# Substitutions in a nanobody against shikimate kinase

The target is a bacterial shikimate kinase.

Target sequence: MKKTIIISPGCGKTTLSKKYKKLIDIDSLLTKNEKIFLKKHFINGNFEKHLEKEYNILKNKIKNLNDELILLTNHPIQAEKYQLKIIGNYKLSRDNLEKILNDRKKGNDFFHNDITLITWYLNKDSIIFNSFSDLDKIIQKYI

Starting nanobody, numbered sequentially along the chain: DVQLQASGGGSVQAGGSLRLSCVASQNISSFFTMGWYRQVPGSQRERVALIAEDIKLYAGSVEGRFTISRDNAKNSIYLQMNNLKPEDSAVYYCRATSRRNYWGQGTQVTVSS

Here is the predicted structure of the unmutated complex.
């Protein structure tokens, strides 16, 4: 059974996956065209349909991963859909997330901010961290 | 193009209630999210409430007092504002997001002591 650590978006999953070879960011498995396709279904206001389309794209890619890798996922619903063993579940505090999202408003990033907030909300029963350096220390326990 | 018409603002004493309405010119089921923002002069707009499918999110300062709702048949969202405080005084804007962000005209809410 493949393992996952859940880390809500906006928190540096890409940076962690570049720093630690055992970690793979689930979003890195999507091609540029696949990301565009999935965003279109989000824009049509159907989050559950978005998750089903994502599953159809990623299920075989995830199945073919080396079992020694730890997949970084965005929320518990992803872990459930891919039958991953959850070994950790973390999200940034709401106040620090809002600071990051306010910095993004300059680029008309309301769509991405909305996705981030919704995904953060969906990640219940998580351990709160307050900084990227805290997250990095936490993640070192799994390497 | 999408137009959003916000209404229902006004003046009320502290502890009172108001209901804001936002009517879209198109079918709101096609939007990813809709929501309410507010702004006082000299400050940035802040998110008050967000609705996406069955998910409703509120700013901490209004949670328990404000309720966002959606009526697809009327192409409308609403903000029920209860137990209003002077710090709730602002221009309130509705927003809808799909491929683009769409903003309504503001409606003024003034809460007096």
């Amino acid at each position: 059974m493949k393992k996952t650590i859940i880390i809500s978006p906006g928190c540096g999953k890409t940076t962690l996956s570049k720093k630690y070879k055992k970690l793979i960011d689930i979003d890195s498995l999507l091609t540029k065209n696949e990301k565009i396709f999935l965003k279109k279904h989000f824009i049509n206001g159907n989050f559950e349909k978005h998750l089903e389309k994502e599953y159809n794209i990623l299920k075989n890619k995830i199945k073919n991963l080396n079992d020694e890798l730890i997949l970084l996922t965005n929320h518990p619903i992803q872990a459930e859909k891919y039958q991953l063993k959850i070994i950790g579940n973390y999200k940034l505090s709401r106040d620090n997330l809002e600071k990051i999202l306010n910095d993004r408003k300059k680029g008309n990033d309301f769509f991405h901010n909305d996705i981030t907030l919704i995904t953060w909300y969906l990640n219940k029963d998580s351990i709160i961290f307050n900084s990227f350096s805290d997250l990095d220390k936490i993640i070192q326990k799994y390497i | 193009d999408v137009q959003l018409q916000a209404s229902g603002g006004g003046s009320v004493q502290a502890g009172g209630s108001l209901r804001l309405s936002c009517v879209a010119s198109q079918n709101i089921s096609s939007f990813f999210t809709m929501g309410w923002y507010r702004q006082v002069p000299g400050s940035q707009r802040e998110r008050v409430a967000l609705i996406a499918e069955d998910i409703k999110l509120y700013a901490g300062s209004v949670e328990g007092r404000f309720t966002i709702s959606r009526d697809n048949a009327k192409n409308s969202i609403y903000l029920q504002m209860n137990n209003l405080k002077p710090e709730d005084s602002a221009v309130y804007y509705c927003r809808a997001t799909s491929r683009r962000n769409y903003w309504g005209q503001g409606t003024q809410v003034t809460v007096s002591s």

All structures and binding effects described here were computed, and none was measured.

## Design 1: F32M + N101W

F32M + N101W greatly reduced predicted binding relative to the starting nanobody. The binder's F32, in CDR1, had rested against a hydrophobic patch formed by target F42, F111, I115 and I118, while its N101, in CDR3, lay against target F110. The variant could not be placed reliably, so the effects of the flexible methionine and the bulky tryptophan could not be separated.

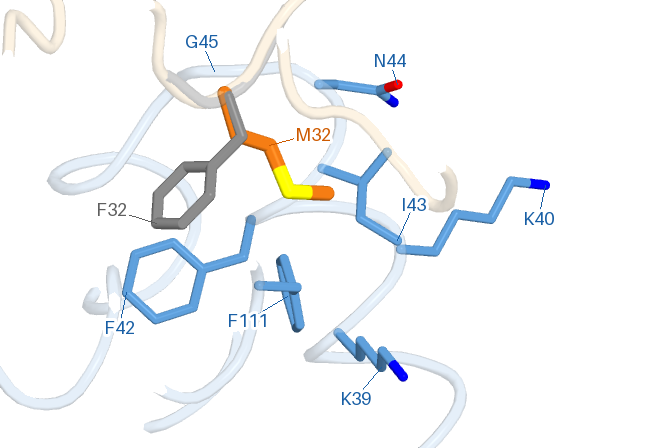
F32M overlaid on the earlier pose near target F42, I43 and F111, with the old side chain gray, the new one orange and target residues blue. In every panel, a dashed line is a polar contact in that particular model; some don't hold up in repeat predictions, and the text doesn't count them.

## Design 2: R99I + N101Y

With R99I + N101Y, predicted binding was again far below that of the start. These CDR3 positions had contacted target I43 and F110, respectively. Isoleucine beside isoleucine and tyrosine beside phenylalanine are chemically reasonable pairings, but no dependable pose emerged to explain the loss.

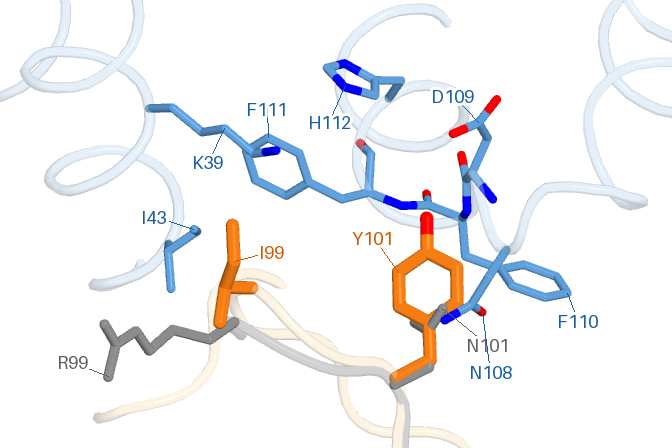
R99I + N101Y overlaid on the earlier pose near target I43, F110 and F111.

## Design 3: F32L + L50Y + E53Q

Combining F32L + L50Y + E53Q sharply reduced predicted binding. Besides shrinking binder residue 32, it changed CDR2, where L50 had lain against target D114 and E53 had only grazed target G45. Tyrosine may have crowded the space beside D114, although the modelled complex was too uncertain to show this.

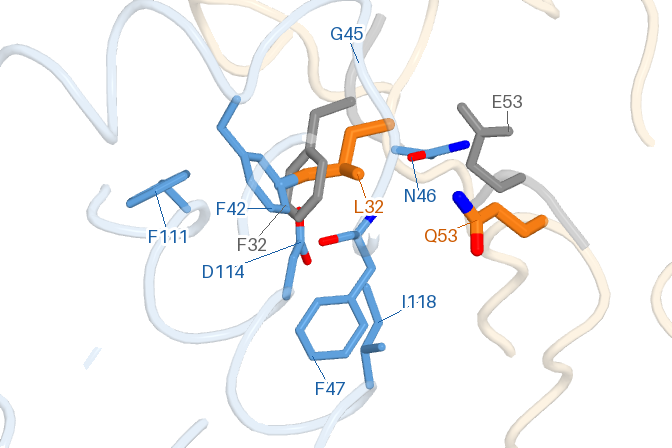
F32L and E53Q with target F42, G45, F111 and I118.

## Design 4: I55L + L57D + N101M

Predicted binding was reduced by I55L + L57D + N101M, and the starting nanobody remained the best design so far. In CDR2, I55 had contacted target Y121 and L122, and L57 had contacted target L117 and Y121. Placing a charged aspartate against this largely nonpolar helix face was plausibly costly. Without a reliable pose, however, it could not be singled out from the substitutions at 55 and 101.

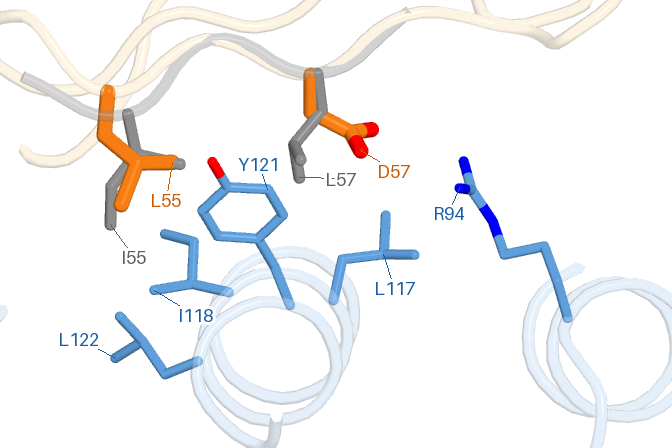
I55L + L57D overlaid on the earlier pose near target L117, Y121 and L122.

## Design 5: F32L + T33Y + R99S

F32L + T33Y + R99S improved predicted binding, and all three substitutions were carried forward. The binder's T33 had touched and hydrogen-bonded to target D114. Y33 kept that bond while its ring also reached target F111, I115 and I118, a combination that suits a charged residue surrounded by hydrophobic ones.

The binder's L32 exchanged contact with target I118 for I43, and its small S99 only brushed target I43 and N44. In the framework, Y37 gained a hydrogen bond to target D114, and R45 settled against target N108 and F110. The tyrosine at 33 was a plausible contributor, though it was not tested alone.

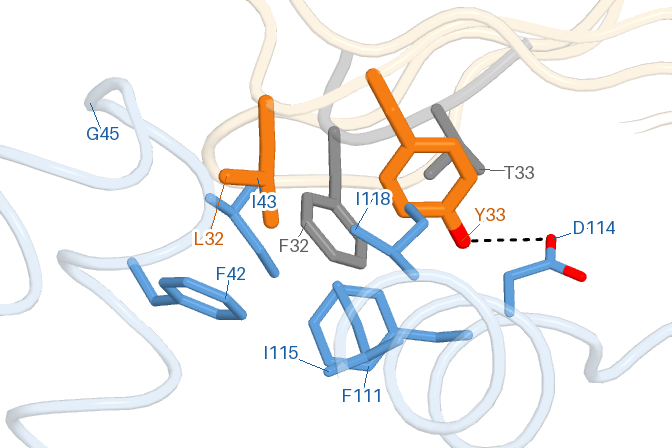
F32L + T33Y with target F42, I43, F111, D114, I115 and I118.

## Design 6: F31Y + R95A + S98R

Against the new best design so far, F31Y + R95A + S98R greatly reduced predicted binding. The binder's F31 had made no consistent contact, and its S98 had barely reached target I43 and N44. Its R95 had formed a salt bridge with target D114, which alanine cannot do. That loss may have mattered, but the variant's placement was too uncertain to tell.

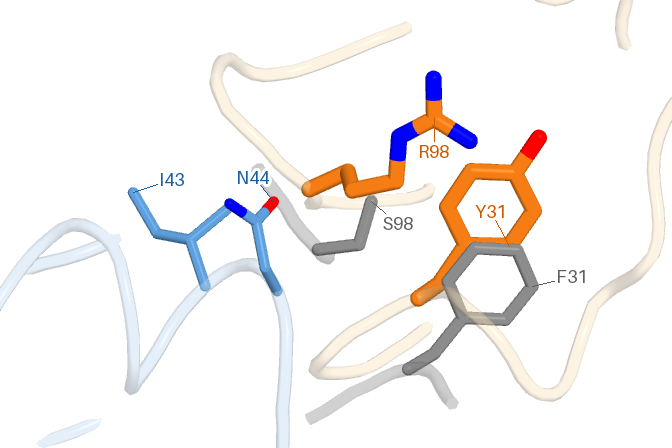
F31Y and S98R near target I43 and N44.

## Design 7: I55F + L57I

Predicted binding improved with I55F + L57I, and this pair was retained. The binder's F55 kept the contacts with target Y121 and L122 and extended to I118, while I57 touched target L117, I118 and Y121 just as leucine had. The broader aromatic side chain probably covered this hydrophobic helix face more fully. The gain came even though binder L32 lost contact with target F42 and I115.

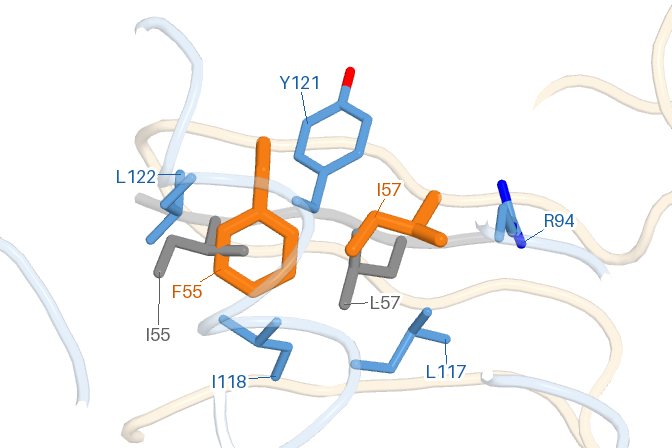
I55F + L57I with target L117, I118, Y121 and L122.

## Design 8: Y58F + R95L

A large reduction in predicted binding followed Y58F + R95L, which left no trustworthy pose. The binder's Y58 had been linked to target R94 by a backbone hydrogen bond, and its R95 had paired with target D114. Leucine removed the positive charge near that aspartate, as alanine had in design 6. Both results suggested that arginine was useful here, but each involved other substitutions.

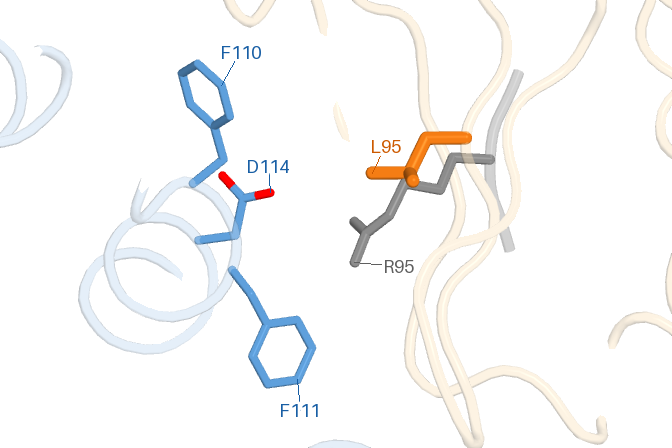
R95L with target F110, F111 and D114.

## Design 9: Y33L + K56R + S99R

Y33L + K56R + S99R left predicted binding much reduced. The binder shifted on the target, and its L33 still touched target D114 and I118 but lost the hydrogen bond to D114 and the contact with F111. Binder R56 made no lasting contact, while R99 formed a backbone-to-backbone hydrogen bond with target E48.

Binder L32 also parted from target F111, Y37 from target F110, and R45 lost its backbone hydrogen bond to target K105. Removing the tyrosine's ring and hydroxyl may have loosened the center of the interface, though the arginines could also have contributed.

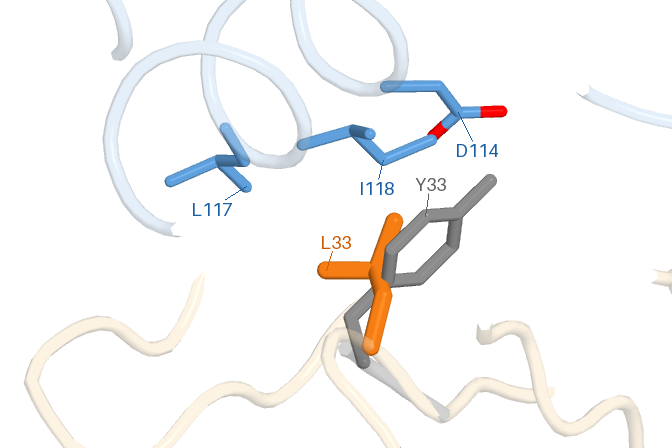
Y33L with target D114, L117 and I118, the old binder overlaid on the new pose.

## Design 10: K56R + T97P

With K56R + T97P, predicted binding improved, making this the best design so far. The direct contacts explained little: binder R56 only skimmed target Y121, as lysine had, and P97 lay against target F111, as threonine had. Proline is nonpolar and restricts the backbone, so it may have held CDR3 in a favorable shape.

Elsewhere, binder L32 gained contacts with target F42 and N46, and framework W103 hydrogen-bonded to the backbone of target N108. The salt bridge from binder R95 to target D114 disappeared, so that pairing was evidently not essential in this design.

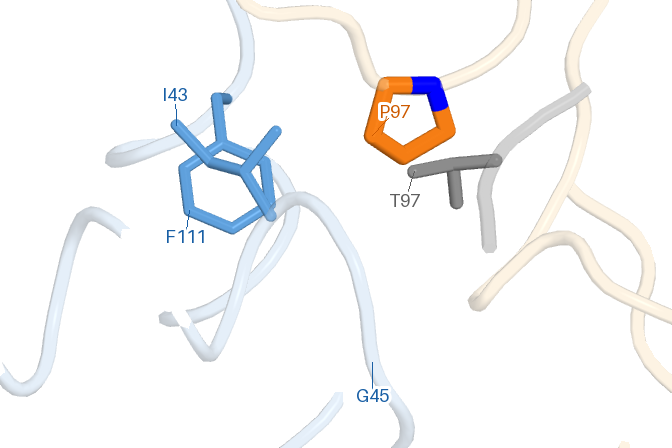
T97P with target I43, G45 and F111.

## Design 11: Y33H + F55I

Predicted binding was greatly reduced by Y33H + F55I. The binder's H33 kept the tyrosine's partners, including the hydrogen bond to target D114, whereas I55 no longer reached target I118. Binder L50 also lost I118, and R45 lost target N108. Binder A52 moved against I118 and L32 traded target N46 for I115, evidently without compensating. Smaller side chains at 33 and 55 may have buried less hydrophobic surface.

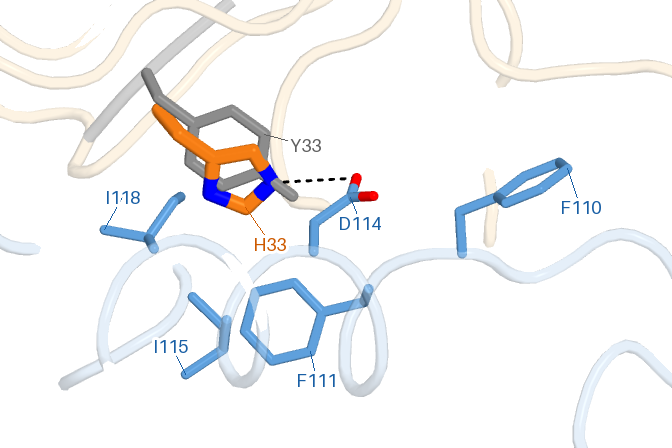
Y33H with target F111, D114, I115 and I118.

## Design 12: F55I + I57L

F55I + I57L, which reversed design 7, reduced predicted binding. Binder residue 55 again lost target I118, while L57 kept the same partners as isoleucine. Binder W103 lost its hydrogen bond to target N108, although L32 and Y33 gained target I115 and framework R47 gained target F110. The result supported the F55 and I57 pair. Because F55I also appeared in design 11, the larger loss there hinted at an additional cost from H33.

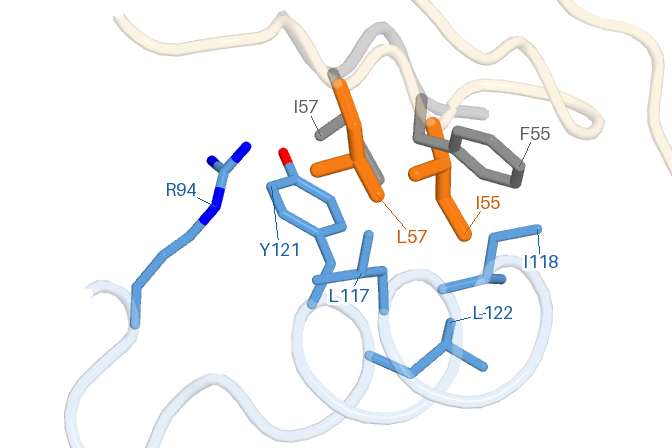
F55I + I57L with target L117, I118, Y121 and L122.

## Design 13: F55A + I57M

For F55A + I57M, the reduction in predicted binding was large. The binder's A55 scarcely reached target Y121 and L122, and its M57 kept target L117 and Y121 but lost I118. Binder L32 lost target N46 and F111, and W103 lost its hydrogen bond. New contacts from binder Y33, R47 and A52 did not make up the difference. Together, the variants at 55 suggested that this surface rewards hydrophobic bulk.

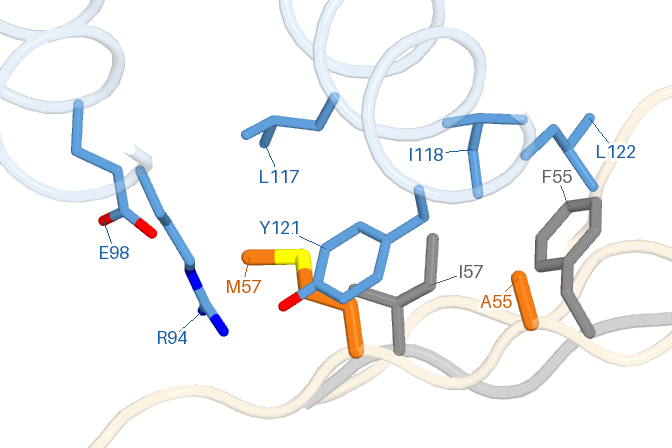
F55A + I57M with target L117, I118, Y121 and L122.

## Design 14: L50Y + Y58E + P97M

L50Y + Y58E + P97M strongly reduced predicted binding, and no convincing complex was obtained. The binder's L50 had fitted against target D114 and I118, Y58 had made the backbone hydrogen bond with target R94, and P97 had contacted target F111. Added bulk at 50, a new charge at 58 and a less constrained CDR3 were all possible causes.

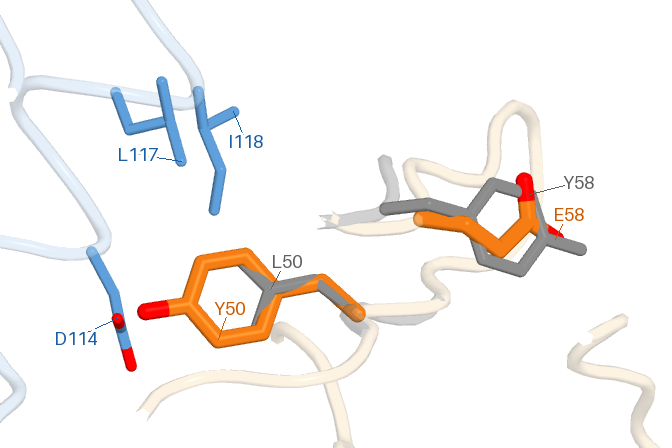
L50Y and Y58E overlaid on the earlier pose near target D114, L117 and I118.

## Design 15: L32T + L50Y + I57Y

Predicted binding was also much reduced with L32T + L50Y + I57Y, and the pose was unresolved. Threonine offered less nonpolar surface where binder L32 had met target F42, N46, F47 and F111. The tyrosines enlarged positions that already touched target I118 and its neighbors. Every design containing L50Y had fared poorly, consistent with limited room there, though it never appeared alone.

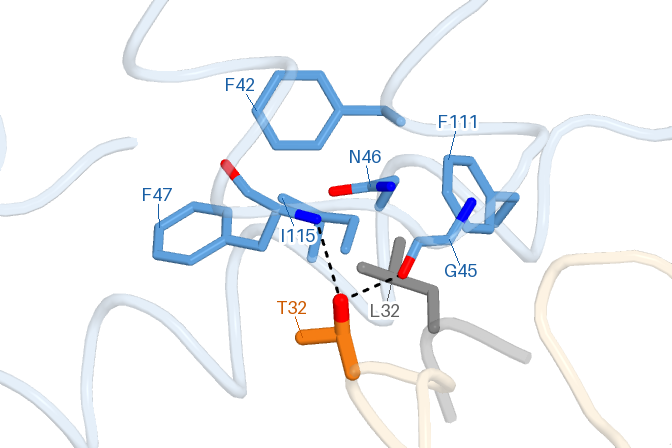
L32T with target F42, N46, F47 and F111.

## Design 16: Y33S + F55E

Y33S + F55E brought a steep reduction in predicted binding. Serine removed the binder ring that had spanned target F111, D114 and I118, and glutamate put a charge where F55 had covered target I118, Y121 and L122. Both plausibly sacrificed hydrophobic packing, but no reliable pose was available to confirm it.

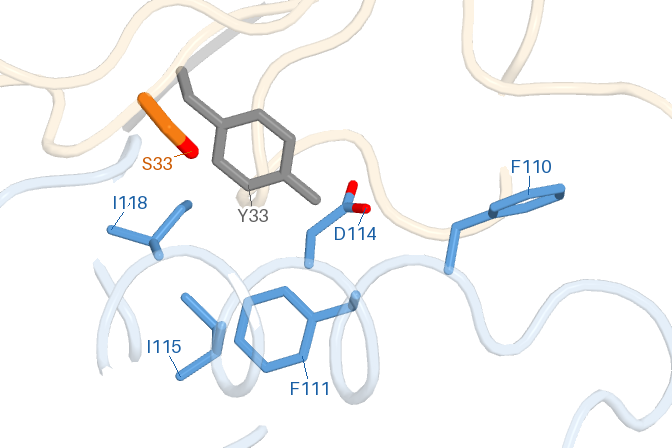
Y33S with target F111, D114, I115 and I118.

## What this target wants from a binder

Design 10 was the best overall, with predicted binding greatly improved over the start and a confidently modelled interface. It carried F32L + T33Y + I55F + K56R + L57I + T97P + R99S.

Final nanobody: DVQLQASGGGSVQAGGSLRLSCVASQNISSFLYMGWYRQVPGSQRERVALIAEDFRIYAGSVEGRFTISRDNAKNSIYLQMNNLKPEDSAVYYCRAPSSRNYWGQGTQVTVSS

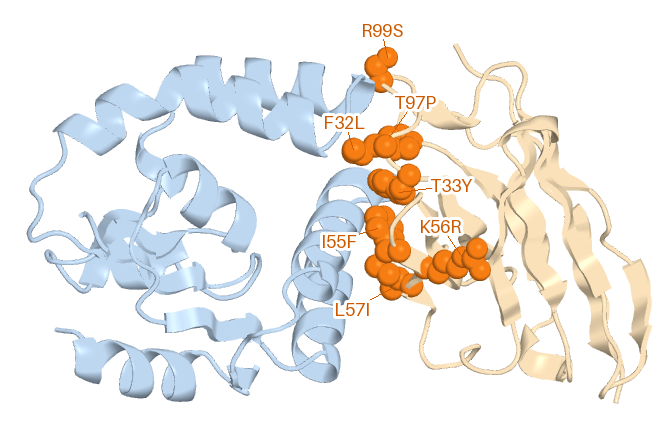
The final complex, with the target pale blue, the binder pale orange and side chains that differ from the start as orange spheres.

The predictions favor hydrophobic coverage of the target surface from F110 to L122, with polar partners for D114 within it. At binder position 33 they favor tyrosine, which combined ring packing against target F111 and I118 with a hydrogen bond to D114. In CDR2 they favor a large aromatic side chain at 55, flanked by aliphatic L50 and I57. Binder L32 and P97 supplied further nonpolar contact around target F111.

The favored design also relied on unchanged residues. Binder Y37, R45 and W103 surrounded target F110, with hydrogen bonds to target D114, K105 and N108, respectively. Binder R47 formed salt bridges with target E98 and D114, and Y58 kept its backbone hydrogen bond with target R94.

The predictions disfavor designs that shrink binder residues 33 or 55, put acidic side chains at 55 or 57, place tyrosine at 50, replace R95 with a nonpolar residue, or enlarge N101. Because substitutions were always tested in combination, these preferences remain inferences.